# A nanobody against a Cupriavidus CdiI immunity protein

Target, a CdiI immunity protein domain-containing protein from Cupriavidus: MSKTRYPDLWQLLGAYFNQDFDLFGNSIEDLTDLYIFESDGATRRRVLRDIETFRSKHAGDFEEAYRREFREEIDWGISHEAFLGKVERLIHDSL

Starting nanobody: QVQLQESGGGLVQAGGSLKLSCTASGLTVSINILGWFRQIARKKREFVASILPNRGTTNYLDSVKGRFIISRDDAKNTLYLQMNSLKPEDTAVYYCAALVLRSVGGSIEREIYWGQGTQVTVSS

Computed backbone of the complex, before any changes:
């Protein structure tokens, strides 16, 4: 079982940002909005905490640390830092 | 347990219209994204359109935008594809699909279910 120091973030990425959702033509915004629609505020705050903790720990090696920590399935055409920043902003604004 | 059944395919002249239906059975209160795909002879199955359960957000293959309209009726567990201004290049087997999320043992599992397909033939 792929356990991580970032369990809520790991679950979001695995459940929503994968090849199956990409096959259906969904954008980062579509998938994040679906996650927000299906989650409660407490869960979303835990995801934001995981993102903040990851960014703080890996300010100097973000891209390599992301690949090491999370299973990369989709190339969104932007850096992992930009990707997480976009997801973070959308989740933050939902609270 | 989940079963998808398409209907509404057939032969139509270029410029014409068809409306495809897909009735789903065995879906529960799980999250589901519904979509239409097509397979042109000797090619890989390609995405055509999808509709998300939240707010009804839709996505379309660029070449069908403005001509095809996806919709869903959750009360009837039915997905539709209104196809207008049909062109010979739209000739394909059309498949409906459901991407289903389920909570199993505290984890989120996902699965894609496919219909059997319905032939659409657009003659010039």
């Amino acid at each position: 079982m792929s356990k991580t120091r970032y369990p809520d973030l790991w679950q979001l990425l695995g459940a929503y940002f994968n090849q199956d959702f990409d096959l259906f033509g969904n954008s980062i915004e579509d998938l994040t909005d679906l996650y927000i629609f299906e989650s409660d505020g407490a869960t979303r705050r835990r995801v934001l905490r995981d993102i903040e903790t990851f960014r703080s720990k890996h300010a100097g090696d973000f891209e390599e640390a992301y690949r090491r920590e999370f299973r990369e399935e989709i190339d969104w055409g932007i850096s992992h830092e930009a990707f997480l920043g976009k997801v973070e902003r959308l989740i933050h604004d939902s609270l | 347990q989940v079963q998808l059944q398409e209907s509404g395919g057939g032969l139509v002249q270029a410029g014409g219209s068809l409306k495809l239906s897909c009735t789903a059975s065995g879906l529960t209160v799980s999250i589901n994204i519904l979509g239409w795909f097509r397979q042109i002879a000797r090619k890989k199955r390609e995405f055509v359109a999808s509709i998300l359960p939240n707010r009804g957000t839709t996505n379309y293959l660029d070449s069908v935008k403005g001509r095809f309209i996806i919709s869903r009726d959750d009360a009837k567990n039915t997905l539709y594809l209104q196809m207008n201004s049909l062109k010979p290049e739209d000739t394909a087997v059309y498949y409906c699909a459901a991407l289903v999320l389920r909570s199993v043992g505290g984890s989120i599992e996902r699965e894609i279910y496919w219909g059997q397909g319905t032939q659409v033939t657009v003659s010039s």

The site was mostly helical, with target Phe21, Phe24, Leu34 and Phe37 lying among the acidic Asp20, Asp30, Asp33 and Glu38. All three CDRs and some framework residues met it. Numbering is sequential along each chain.

Every structure here was predicted, and every outcome computed rather than measured. Each variant was compared with its parent, the best design up to that point.

## The helical face and its edges

T57N with I108L ranked higher and became the parent. Binder Ile108 had packed on target Ala15, and leucine also reached Tyr16, while position 57 still only grazed target Asp30. The wider hydrophobic contact may have helped, though neither substitution was tested alone.

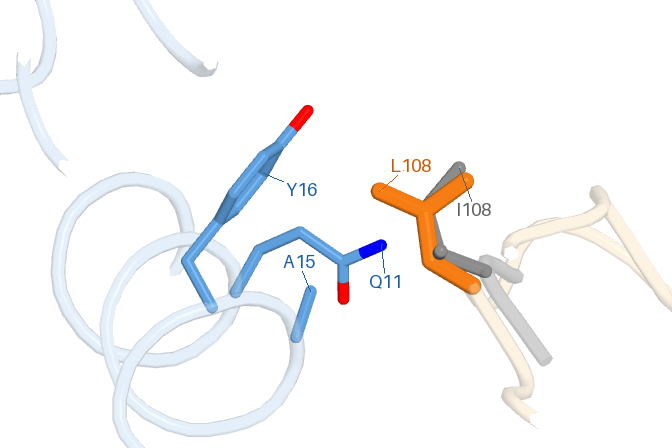
I108L near target Gln11, Ala15 and Tyr16, with the old side chain gray, the new one orange and target residues blue. Each close-up shows one of several predicted models, with close polar atoms joined by dashes; the text counts only contacts that most of the models share.

I33T with L99V was strongly disfavored by the calculation. Both binder positions kept target Phe21 and Phe24, but 33 lost target Leu34 and 99 lost target Asp20. Shrinking both side chains and adding a hydroxyl probably weakened the cover over the two rings.

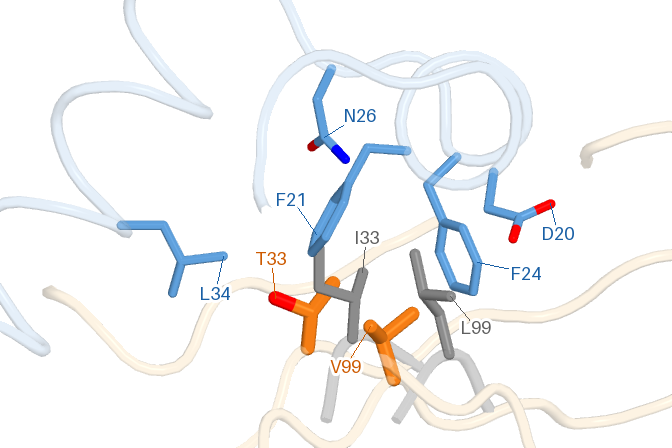
I33T and L99V with target Asp20, Phe21, Phe24, Asn26 and Leu34.

G35I with S107N ranked far lower, and no reliable complex was predicted. Binder Gly35 had lain just beside target Phe24, so a branched side chain may have crowded that ring. Binder Ser107 had only brushed target Gln11.

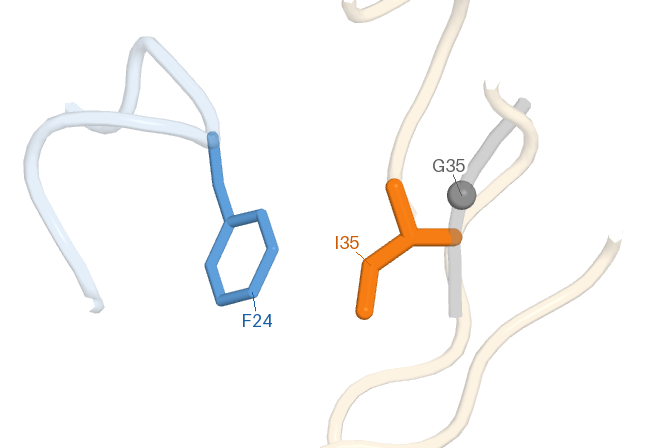
G35I beside target Phe24.

S30P with N54S ranked lower. Binder Asn54 had hydrogen-bonded to target Asp33 and packed on Leu34 and Phe37, whereas serine kept only Phe37, perhaps being too short. Proline at 30 gave up a marginal contact with target Glu38.

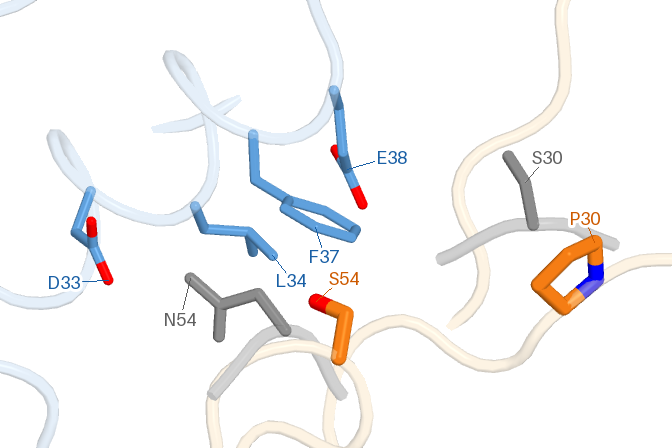
N54S and S30P with target Asp33, Leu34, Phe37 and Glu38.

S107T with R110N left the ranking about level, and the parent stayed. Binder Arg110 had a salt bridge to target Asp20 and a hydrogen bond to Asn18. Asparagine lost both but bonded to the target Ala15 backbone, suggesting the charge was dispensable. Position 107 remained peripheral.

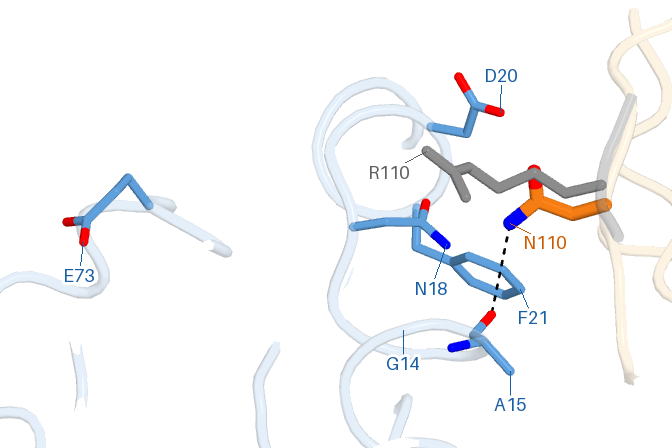
R110N with target Ala15, Asn18, Asp20 and Phe21.

The calculation strongly disfavored N59Y with L99M. Tyrosine kept binder Asn59's hydrogen bond to target Asp30 and packed more widely, and methionine kept Leu99's partners. Binder Ile112 lost target Phe24, but the contacts otherwise offered little explanation.

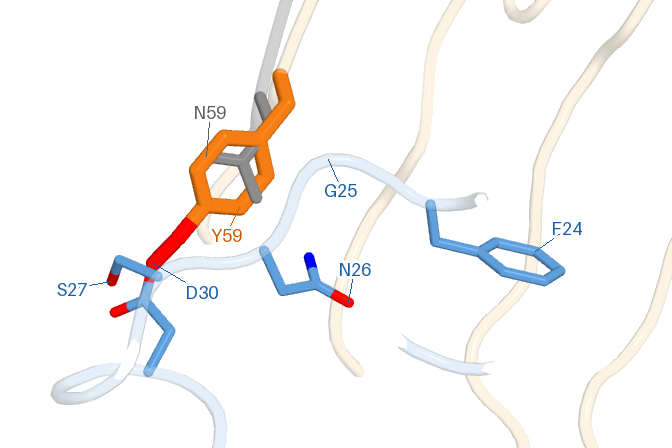
N59Y with target Gly25, Asn26 and Asp30.

N54F with R110S was favored, and both were carried forward. Binder Phe54 gave up the hydrogen bond to target Asp33 but still packed on Leu34 and Phe37, nonpolar partners that suit a ring. Binder Ser110 replaced the salt bridge with a hydrogen bond to target Asp20 and kept one to Asn18. Either substitution could have supplied the gain.

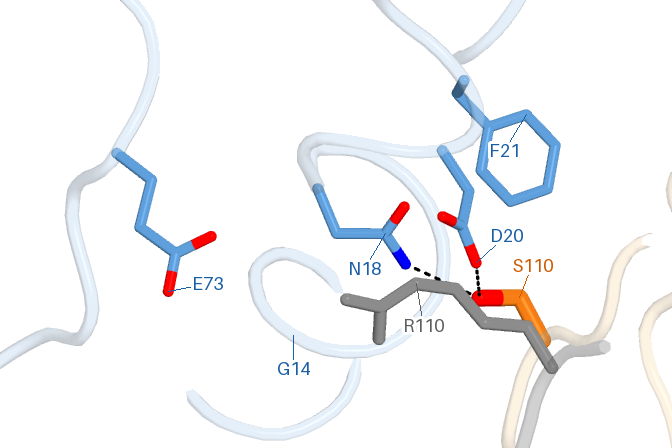
R110S with target Asn18, Asp20 and Phe21.

## Around target Tyr16, Leu34 and Glu38

P53V with L101F ranked far below this new parent. Valine lost binder Pro53's packing on target Leu34. Binder Leu101 had covered target Ala15, Tyr16 and Phe21, and phenylalanine traded Ala15 for Glu38, a poorer partner for a nonpolar ring.

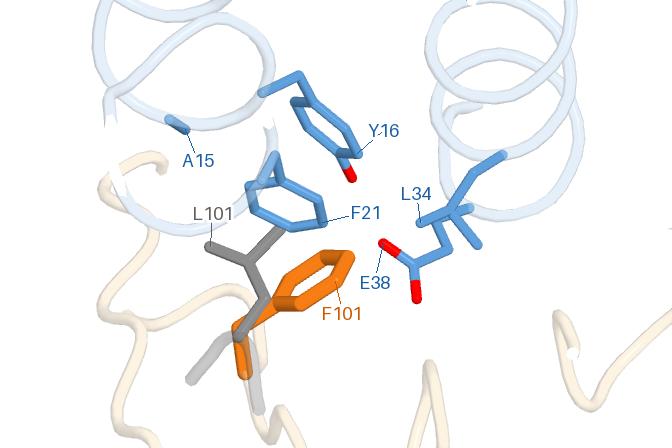
L101F with target Ala15, Tyr16, Phe21 and Glu38.

L34R with S107T ranked about the same and was not kept. Before and after, binder position 34 only skirted target Phe24, and 107 target Gln11, which probably explains why even a new charge mattered little.

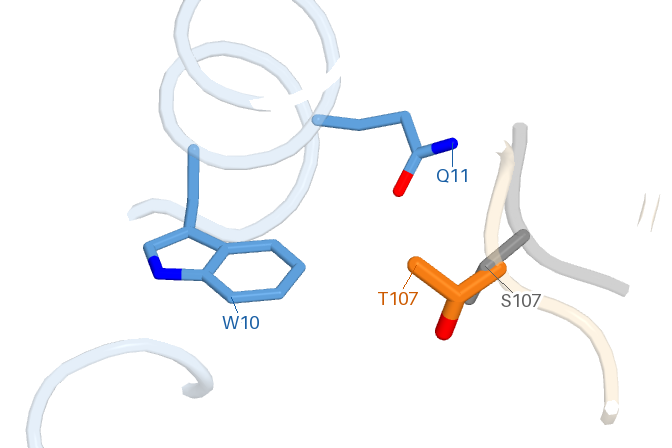
S107T near target Trp10 and Gln11.

F54Y with L101T was disfavored. Binder Tyr54 kept its packing and added a hydrogen bond to target Glu38, but the smaller, polar Thr101 scarcely reached target Ala15 and Phe21 and lost Tyr16. That loss plausibly outweighed the new bond.

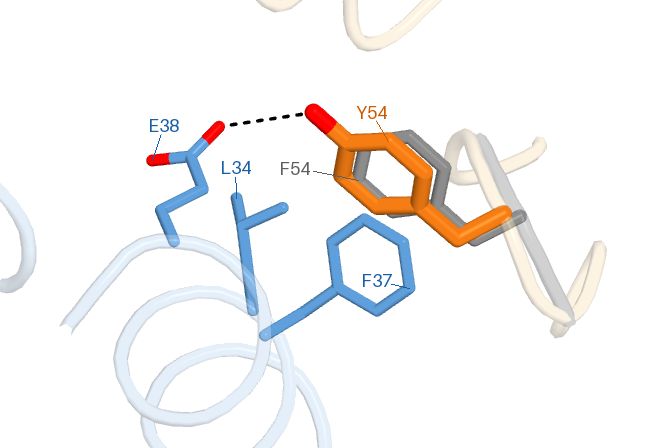
F54Y with target Leu34, Phe37 and Glu38.

L52Y with E111Q also ranked lower. Tyrosine kept binder Leu52's packing on target Asp30 and Leu34, reached Leu31 and hydrogen-bonded to Asn26, while position 111 stayed marginal to target Asp20. Binder Ile31 lost target Tyr16, but the contacts gave no clear cause.

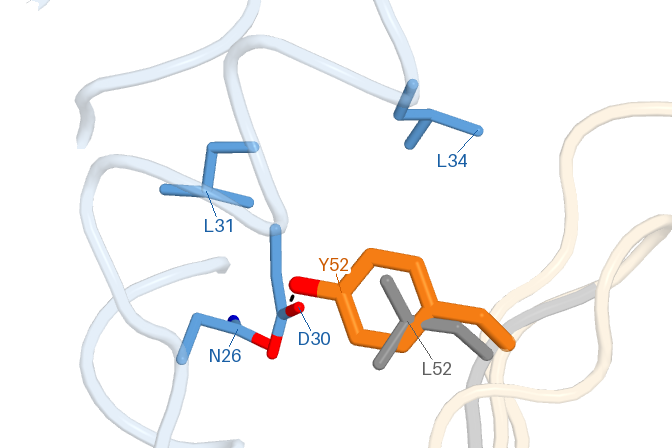
L52Y with target Asn26, Asp30, Leu31 and Leu34.

## Around target Phe21 and Phe24

Pairing L52Y with L99Y was strongly disfavored. Binder Tyr52 again bonded to target Asn26, and Tyr99 retained leucine's partners, but binder Ser110 lost its hydrogen bonds to target Asn18 and Asp20. The bulkier ring at 99 may have disturbed that part of CDR3.

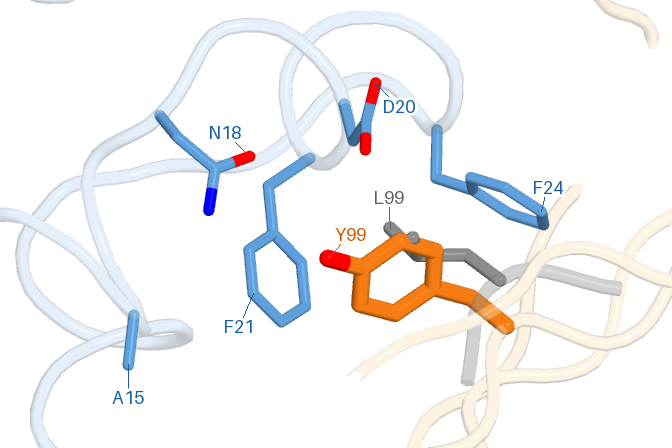
L99Y with target Asn18, Asp20, Phe21 and Phe24.

G35L with A97I ranked far lower and gave no dependable binding pose. Binder Gly35 and Ala97 had both bordered target Phe24. Their small size probably left room for its ring, which the larger side chains would fill.

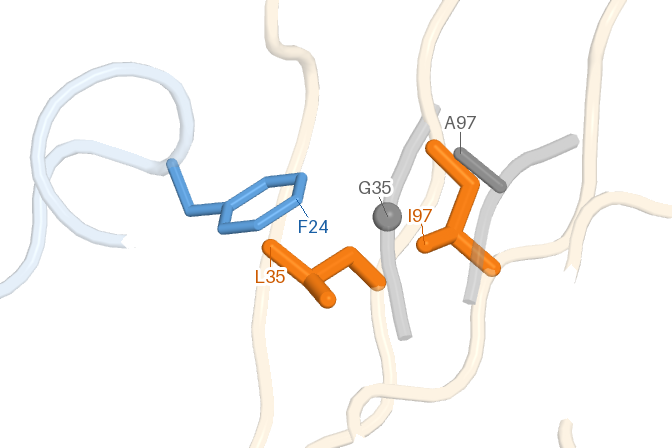
G35L and A97I beside target Phe24.

N57K with L101P was disfavored by the calculation. Lysine turned the hydrogen bond that binder Asn57 now made to target Asp30 into a salt bridge. Proline, however, lost all of Leu101's steady packing and may have constrained the loop, making it the likelier cause.

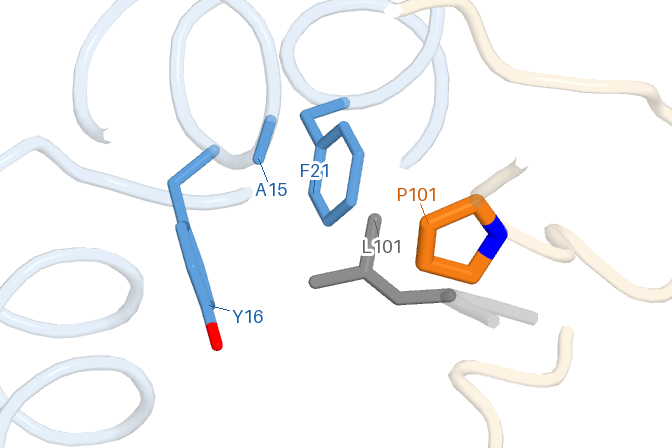
L101P with target Ala15, Tyr16 and Phe21.

I33L with L101I ranked far lower, although both merely exchanged isomers. Binder Leu33 kept target Phe21 and Phe24 but lost Leu34, and Ile101 kept all of leucine's partners. Branching may have mattered, but the contacts did not account for so large a drop.

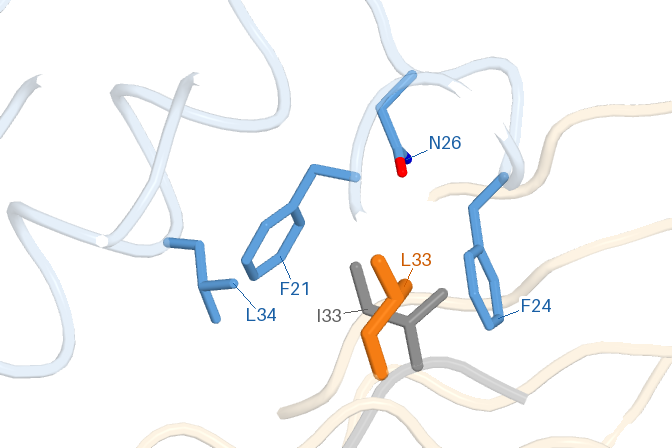
I33L with target Phe21, Phe24, Asn26 and Leu34.

## The acidic rim and neighboring side chains

The calculation strongly disfavored F54M with L101F. Methionine kept target Phe37 but lost Leu34, which binder Phe101 now touched in place of Ala15. Both variants with Phe101 had shifted off Ala15, suggesting a poor fit for the ring, though neither isolated it.

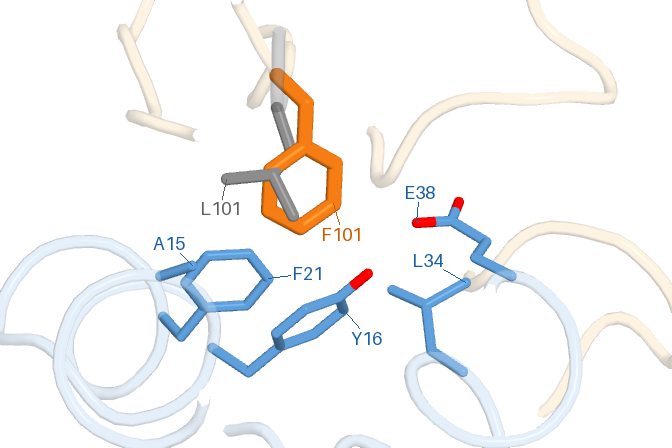
L101F with target Ala15, Tyr16, Phe21 and Leu34.

N32K with I33V ranked higher and became the parent. Binder Asn32 had made no lasting contact, whereas lysine packed on target Phe21 and formed a salt bridge with Glu38, using both its aliphatic stem and its charge. Binder Val33 kept target Phe21 and Phe24 and exchanged Leu34 for Asn26, so its contact with Leu34 seemed expendable. The salt bridge was a plausible, unproven source of the gain.

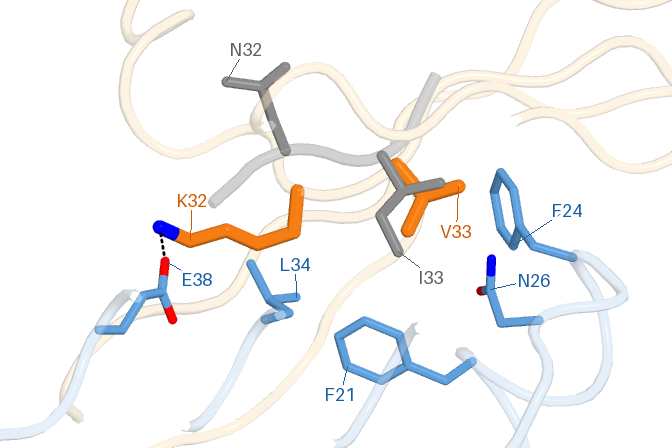
I33V and N32K with target Phe21, Phe24, Asn26, Leu34 and Glu38.

L52S with I112H ranked far lower. Serine lost binder Leu52's now slight contact with target Asn26 and Asp30. Histidine kept Ile112's packing on target Phe24 and hydrogen-bonded to Asp20 instead of packing on it. Replacing two nonpolar side chains with polar ones may have cost more than that bond returned.

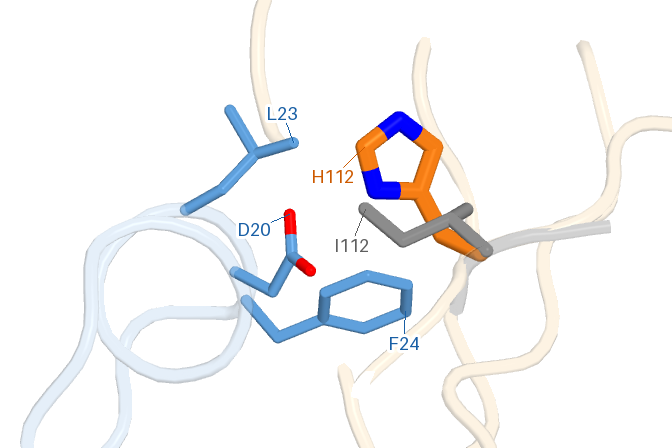
I112H with target Asp20, Leu23 and Phe24.

K32M with S110Y was strongly disfavored. Uncharged Met32 lost the binder's salt bridge to target Glu38 and its packing on Phe21. Binder Tyr110 packed on target Ala15 and Phe21 but abandoned the hydrogen bonds to Asn18 and Asp20. Removing polar anchors from both loops probably explained the fall.

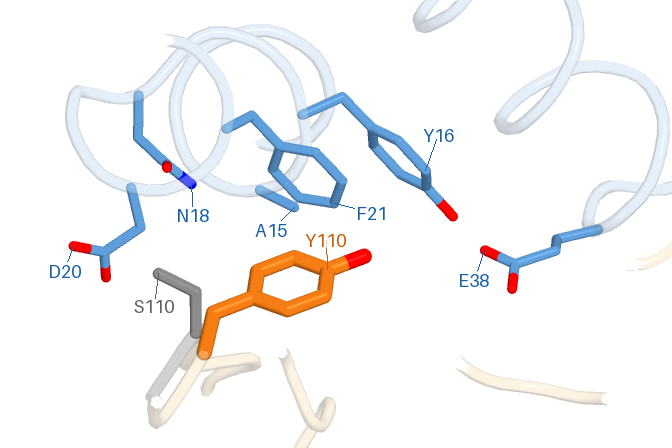
S110Y with target Ala15, Asn18, Asp20 and Phe21.

## The assembled interface

The best design carried N32K, I33V, N54F, T57N, I108L and R110S. It ranked far higher than the start, and its interface was predicted with confidence.

Final nanobody: QVQLQESGGGLVQAGGSLKLSCTASGLTVSIKVLGWFRQIARKKREFVASILPFRGNTNYLDSVKGRFIISRDDAKNTLYLQMNSLKPEDTAVYYCAALVLRSVGGSLESEIYWGQGTQVTVSS

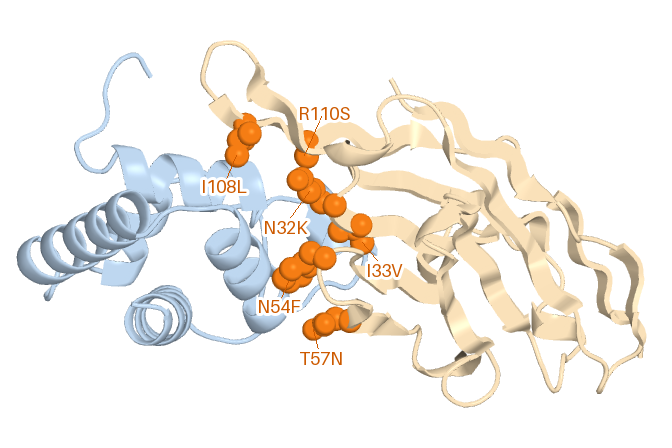
The final complex, with the target pale blue, the binder pale orange and side chains that differ from the start as orange spheres.

## What the target wants from a binder

The predictions favor a close nonpolar fit around target Phe21 and Phe24. Binder Val33 and Leu99 covered both rings, while Phe37, Phe47, Ala97 and Ile112 packed on Phe24 and Ser50 bonded to its backbone. Binder Leu101 and Leu108 suited target Ala15 and Tyr16, and binder Phe54 suited target Leu34 and Phe37.

Around that core, the calculation favors polar partners for the target's acids: binder Lys32 for Glu38, Arg55 for Asp33, Asn57 for Asp30, and a hydrogen-bonding residue such as Ser110 for Asn18 and Asp20.

The predictions argue against bulk at binder positions 35 and 97, tyrosine at 52, and replacing Leu99 or Leu101, with the caution that all substitutions came in pairs. Extra hydrogen bonds or salt bridges did not rescue variants that gave up hydrophobic packing at 101.